The binder covered a largely helical surface, where acidic side chains surround aromatic and aliphatic patches, on the NTP pyrophosphohydrolase MazG putative catalytic core domain-containing protein from Desulfurococcus amylolyticus.

Target sequence: MEREVRELLDLVEPIISFIGEYGRDEDLKDDNWRYACDVVDTLYWVLGEIDTEDFLSDTYLNLEKLKRIVARIERKTGKSFSEFKKRLKK

Starting minibinder, 87 residues: MSKVYSFFDKLLAELRELKQAVLNPEVKAEIKQLQRKARKKFKNLRDRFEAGESSADLEAEFEGHKAELEPDFEEVEAIALEAIAQQ

Predicted complex (target, then binder):
């Protein structure tokens, strides 16, 4: 597991760093580059090199926005996220 | 915006390496504190860049963050290297 994670880091991180150093603003807004940056952060999180709080702060994973979507769905459909979550446990 | 990304990527990578080498938990906490400070500043600039704010304005603000963070890093690095030497 750790070996495979570091192998992927070795492949991807130099590419995203090259783009970060020499890229134009359009390149730095590219969705695939931004996604790849989050992949690298995720791999460092798996290795324990950044903690969960910092990972959630640094990546595009926006839990507050997702929670707002959940709340909107609950209001419009009457479906309860809390009840749904209980069903997923088993 | 590449100069902003370059600076923060390098700073955070260097802090990560120091944190991994340090065994003293109080020194690790100081490194982590600077990491969080840097991450907050970086995220603020990234969010505004993605929302369409001017790269020139963001880079100008970034220079102030850089001037603040470079002495912070030198101080934390010195503390970390001393702790490593004692291990």
């Amino acid at each position: 597991m750790e070996r495979e994670v570091r192998e992927l880091l070795d492949l991807v991180e130099p590419i995203i760093s090259f783009i970060g150093e020499y890229g134009r603003d359009e390149d730095l807004k590219d969705d695939n580059w931004r996604y790849a940056c989050d992949v690298v952060d995720t791999l460092y999180w798996v290795l324990g090199e950044i903690d969960t709080e910092d990972f959630l702060s640094d990546t595009y994973l926006n839990l507050e926005k997702l929670k707002r979507i959940v709340a909107r769905i609950e209001r419009k459909t009457g479906k309860s996220f809390s009840e749904f979550k209980k069903r997923l446990k088993k | 915006m590449s100069k902003v990304y370059s600076f923060f990527d390098k700073l955070l990578a260097e802090l990560r390496e120091l944190k991994q080498a340090v065994l003293n938990p109080e020194v690790k906490a100081e490194i982590k504190q600077l990491q969080r400070k840097a991450r907050k500043k970086f995220k603020n600039l990234r969010d505004r860049f993605e929302a369409g704010e001017s790269s020139a304005d963001l880079e100008a603000e970034f220079e102030g963050h850089k001037a603040e963070l470079e002495p912070d890093f030198e101080e934390v690095e010195a503390i970390a290297l001393e702790a490593i030497a004692q291990q």

Every structure and every verdict on binding here came from computation, not experiment. Each candidate introduced substitutions into the incumbent, the best binder design up to that point.

## Candidate 1

Y to A at position 5 (helix 1), with K to H at position 43 (helix 2), ranked lower than the starting design. Binder Y5 had rested on target L28 and W33, and binder K43 on target S57. The candidate could not be placed reliably. Lost aromatic packing was a plausible cause, but neither substitution was tested alone.

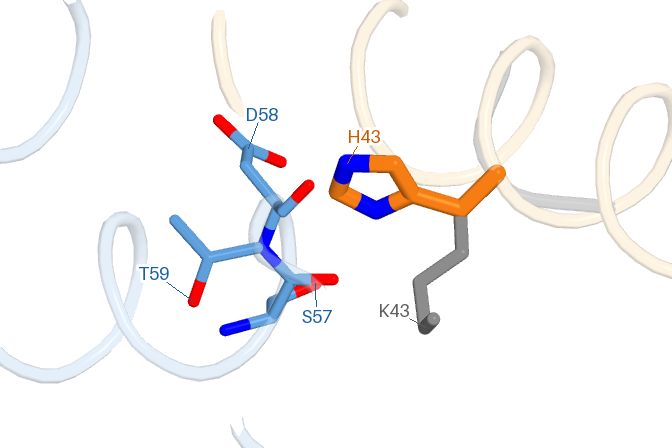
K (gray) to H (orange) at position 43, overlaid on the earlier pose, with target S57, D58 and T59 (blue). In every panel, a dashed line is a polar contact in that particular model; the description keeps to bonds found in a majority of the models.

## Candidate 2

R to H at position 46, in helix 2, scored below the incumbent. The arginine had hydrogen-bonded to the backbone of target D58. Histidine may have been too short to keep that bond while offering nothing in exchange, though its placement was uncertain.

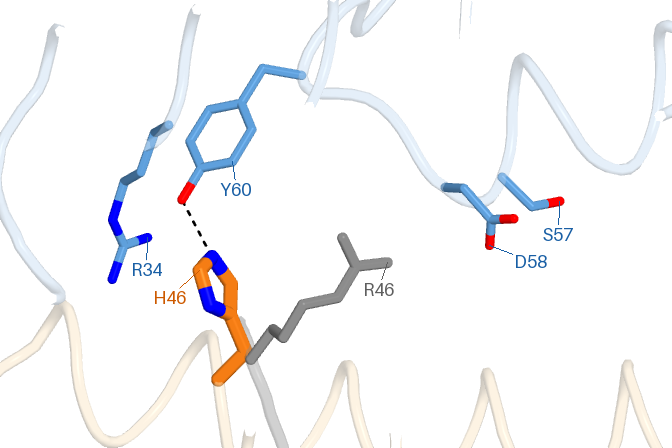
R to H at position 46, with target R34, D58 and Y60.

## Candidate 3

With E to P at position 50, in helix 2, the design ranked lower. The glutamate had formed a salt bridge with target R34 and a hydrogen bond with target Y60. No dependable pose emerged, perhaps because proline removes the charge and disrupts helices.

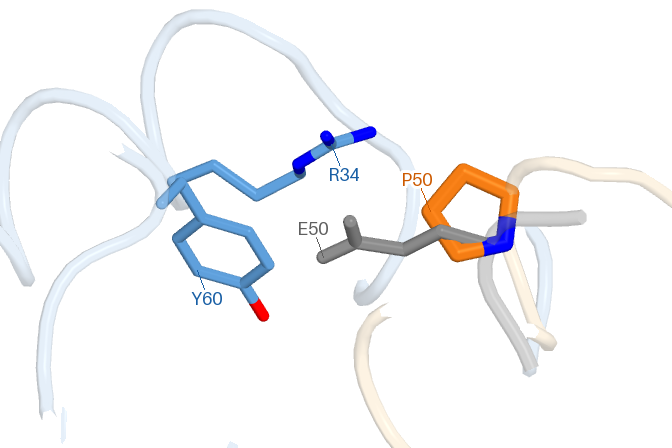
E to P at position 50, with target R34 and Y60.

## Candidate 4

D to F at position 9, in helix 1, ranked higher and was carried forward. The aspartate had no lasting partner, whereas phenylalanine lay against target W33. Covering that aromatic surface apparently outweighed lost contacts between binder S2 and target E21, and the hydrogen bond from binder E50 to target Y60.

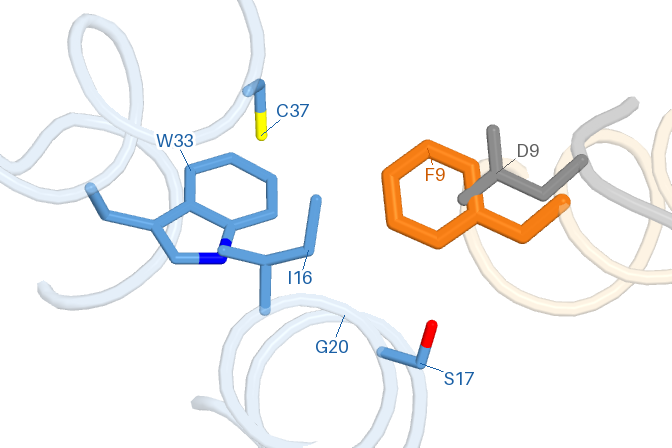
D to F at position 9, with target I16, S17 and W33.

## Candidate 5

Y to K at position 5, with F to R at position 49 (helix 2), scored far below the incumbent. Both rings had touched target L28, and binder F49 also met target D25 and K29. Replacing packed rings with flexible, charged chains probably undermined this patch, and the binding mode was left unresolved.

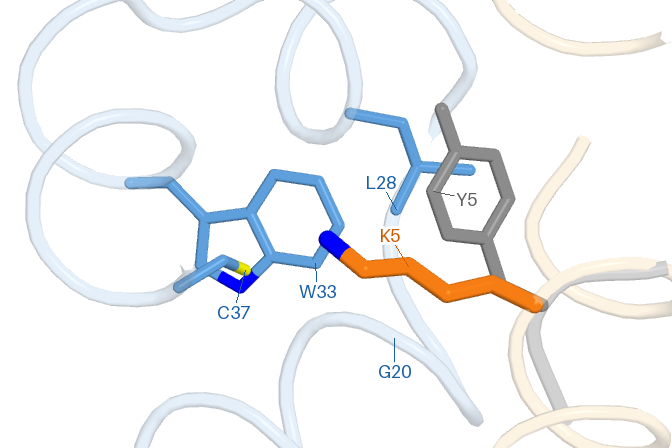
Y to K at position 5, overlaid on the earlier pose, with target L28 and W33.

## Candidate 6

M to R at position 1, in the terminal loop, ranked far lower. The methionine had lain against target D25 and hydrogen-bonded to it through its backbone. Arginine might have suited that acid, so the contacts did not explain the result, and no trustworthy pose was available.

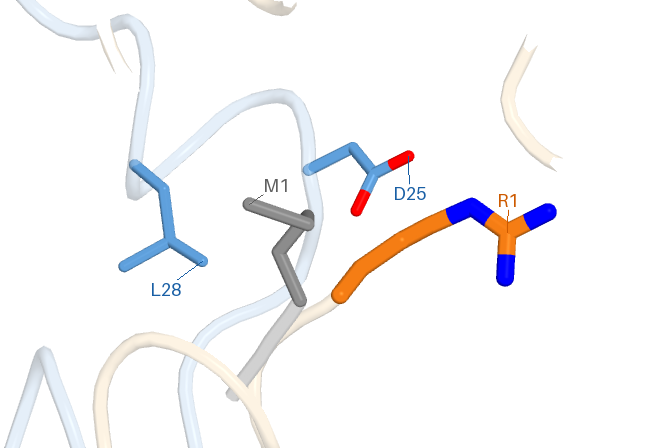
M to R at position 1, with target D25 and L28.

## Candidate 7

A to R at position 13 (helix 1), with F to W at position 49, scored above the incumbent and replaced it. Where alanine had made no steady contact, arginine formed a salt bridge with target E21. Tryptophan kept the packing against target D25, L28 and K29 with a larger ring. Binder S2 and S6 gained hydrogen bonds, while binder S55 lost its bond to target D25. Either substitution could have supplied the gain.

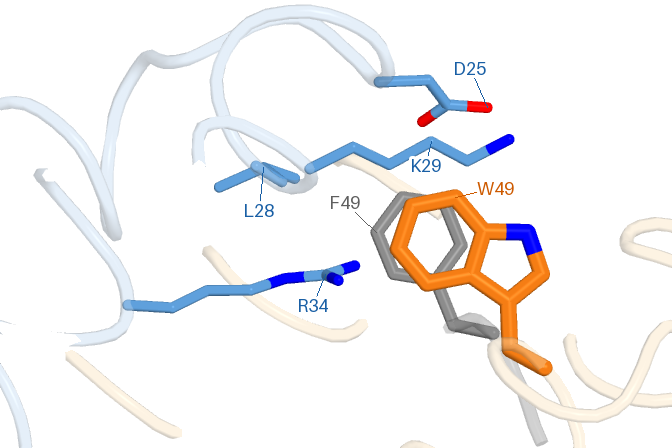
F to W at position 49, with target D25, L28 and K29.

## Candidate 8

S to N at position 2, in helix 1, ranked about level and was not kept. Both residues hydrogen-bonded to the backbone of target G23. Asparagine exchanged a bond to target D25 for one to the backbone of target E21, seemingly an even trade.

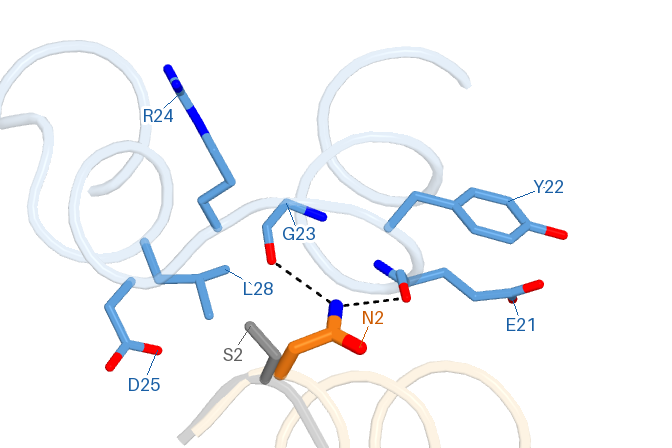
S to N at position 2, with target E21, G23 and D25.

## Candidate 9

R to Y at position 16, in helix 1, left the ranking essentially unchanged, and the incumbent stayed. Arginine had made a salt bridge with target E13 and both hydrogen-bonded to and leaned on target Y44. Tyrosine packed against target Y44 and E49, perhaps offsetting the lost polar contacts.

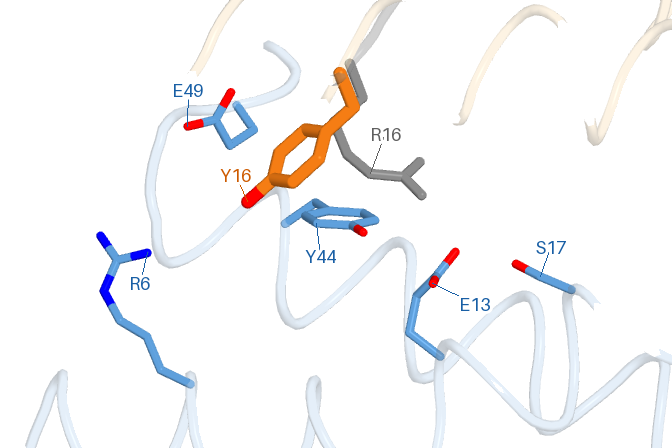
R to Y at position 16, with target E13, Y44 and E49.

## Candidate 10

R to Y at position 13 scored far below the incumbent. It removed the salt bridge to target E21, and the complex could not be modelled with confidence. Because alanine had been tolerated here, the bulky ring may have mattered more than the missing charge.

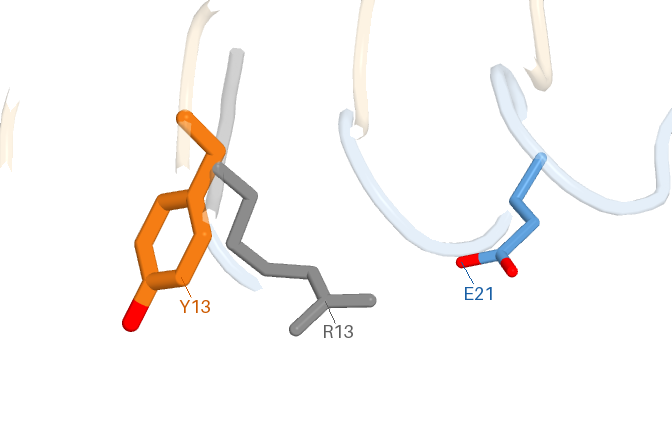
R to Y at position 13, with target E21.

## Candidate 11

R to K at position 16 scored on a par with the incumbent and was set aside. Lysine preserved the salt bridge to target E13 and the packing against target Y44, suggesting that the hydrogen bond to that tyrosine was dispensable.

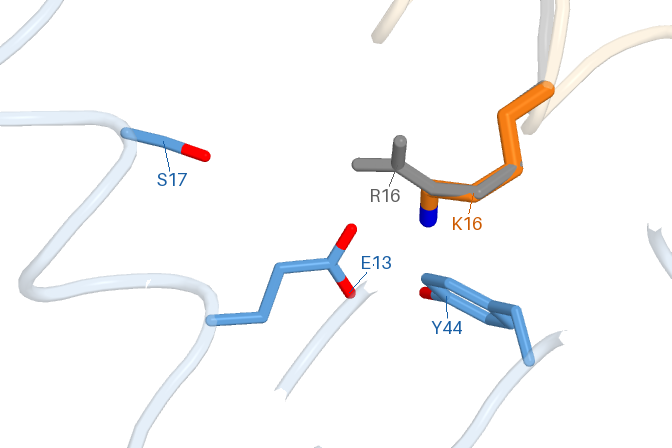
R to K at position 16, with target E13, S17 and Y44.

## Candidate 12

Together, S to N at position 2 and R to D at position 46 ranked higher, giving a new incumbent. Binder N2 kept the bond to the backbone of target G23 and touched target E21. Position 46 gave up target D58 and Y60 for a salt bridge with target R34, to which binder Y5 now also hydrogen-bonded. Binder R13 lost its pairing with target E21. Since asparagine alone had made little difference, the charge reversal was the likelier cause, possibly with its help.

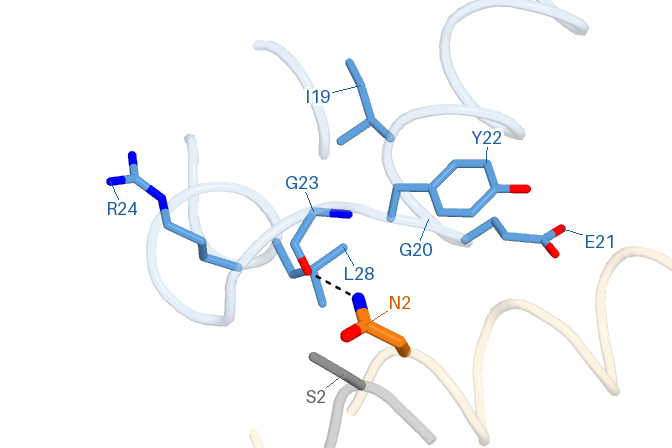
S to N at position 2, with target G20, E21 and G23.

## Candidate 13

R to Q at position 16 ranked lower. Glutamine still touched target E49 but lost target E13 and Y44. It presumably lacked both the charge of lysine or arginine and the broad packing face of tyrosine.

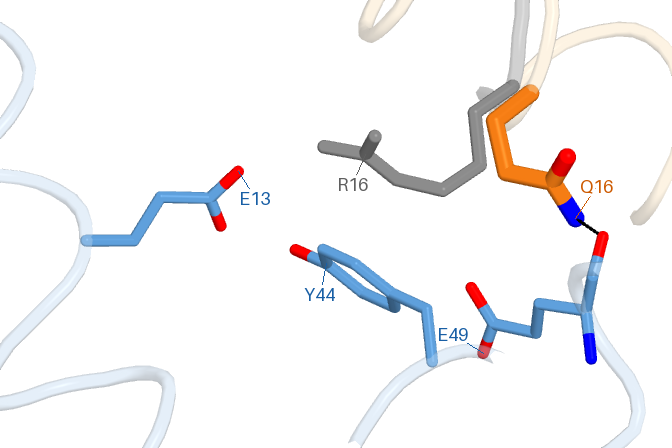
R to Q at position 16, with target E13, Y44 and E49.

## Candidate 14

F to Y at position 9, with K to S at position 40 (helix 2), scored far below the incumbent. Tyrosine retained target S17 and W33 and added target G20, while position 40 only grazed target T59 before and after. Binder N2, Y5 and R16 each lost some packing. Burying a hydroxyl may have been costly, but the contacts neither accounted for so large a drop nor separated the substitutions.

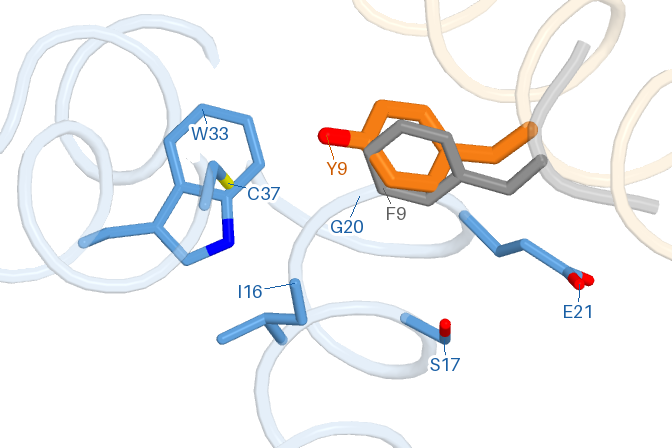
F to Y at position 9, with target S17, G20 and W33.

## Candidate 15

The combination of K to V at position 32 and E to R at position 50, both in helix 2, ranked far lower. Valine forfeited the salt bridge to target D51. Arginine hydrogen-bonded to target Y60 but put a positive charge beside target R34, the glutamate's former partner. Either loss of charge pairing could have contributed.

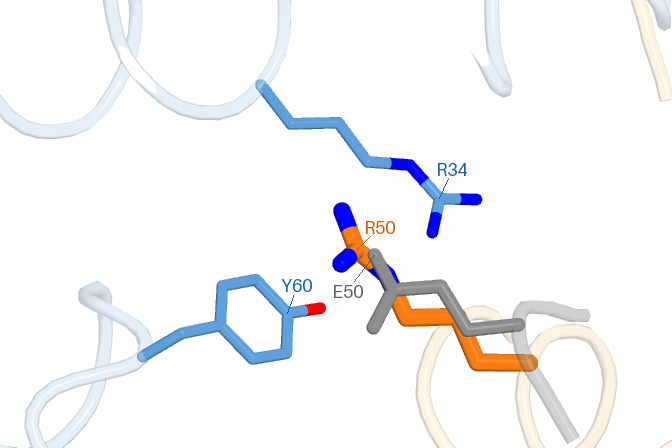
E to R at position 50, with target R34 and Y60.

## Candidate 16

R to Y at position 16, now alongside binder N2 and D46, scored above the incumbent and was adopted. Tyrosine gave up arginine's polar contacts with target E13 and Y44, but hydrogen-bonded to target R6 and nestled among target L9, Y44, L47 and E49. Binder R13 paired with target D10 and E13, and binder F9 reached target I16, although binder K19 and Q20 lost contacts with target E49. Fuller burial of the ring, with a neighbour taking over the salt bridge, may explain the difference from candidate 9.

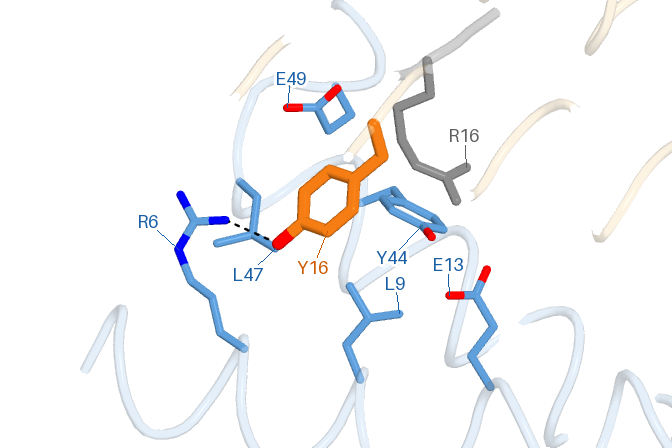
R to Y at position 16, with target R6, L9, Y44 and L47.

## Candidate 17

R to D at position 36, in helix 2, ranked about the same and was not retained. A salt bridge with target D54 gave way to an acid close to target D51 and D54. The expected penalty did not appear, and the contacts did not show why.

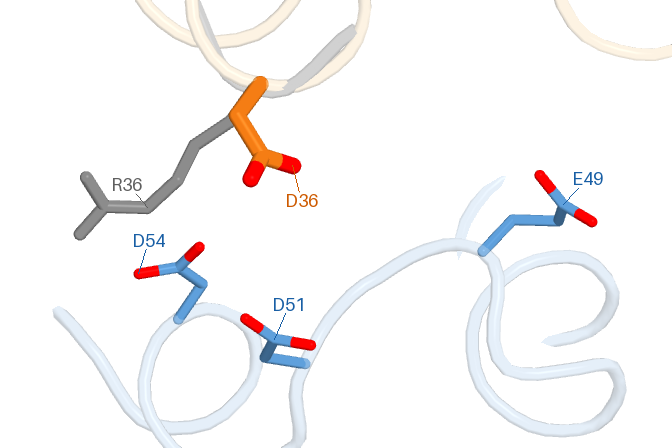
R to D at position 36, with target E49, D51 and D54.

## Final design and target preferences

Candidate 16 was the best overall and ranked far higher than the start, with a confidently predicted interface. It carried the substituted residues N2, F9, R13, Y16, D46 and W49.

Final sequence: MNKVYSFFFKLLRELYELKQAVLNPEVKAEIKQLQRKARKKFKNLDDRWEAGESSADLEAEFEGHKAELEPDFEEVEAIALEAIAQQ

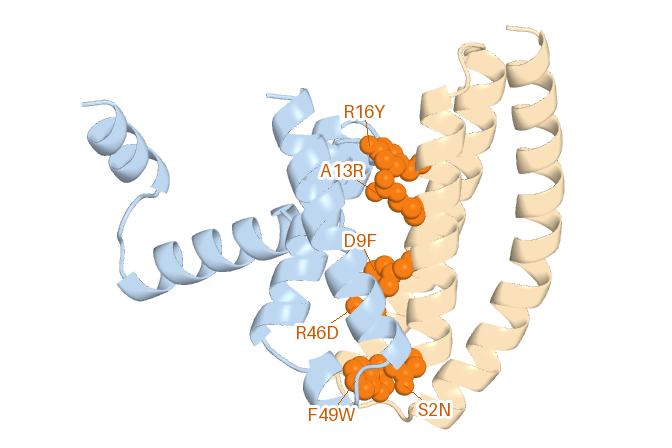
The final complex, with the target pale blue, the binder pale orange and side chains that differ from the start as orange spheres.

The predictions favored aromatic binder side chains over the target's nonpolar patches: Y5 and F9 against target W33, F or W at position 49 against target L28, and Y16 among target L9, Y44 and L47. That last tyrosine outranked arginine only once binder N2 and D46 were present. They also favored locally matched charges, with acids at binder positions 46 and 50 facing target R34, arginine at 13 facing target acids, and lysine at 32 facing target D51. Much of the evidence, except at positions 9 and 16, came from paired substitutions.

Binder positions 2 and 36 tolerated the changes tried. The predictions disfavored arginine at 1, tyrosine at 13, glutamine at 16, histidine at 46 and proline at 50, along with pairs that removed the ring at 5, added a hydroxyl at 9 or made position 50 positive.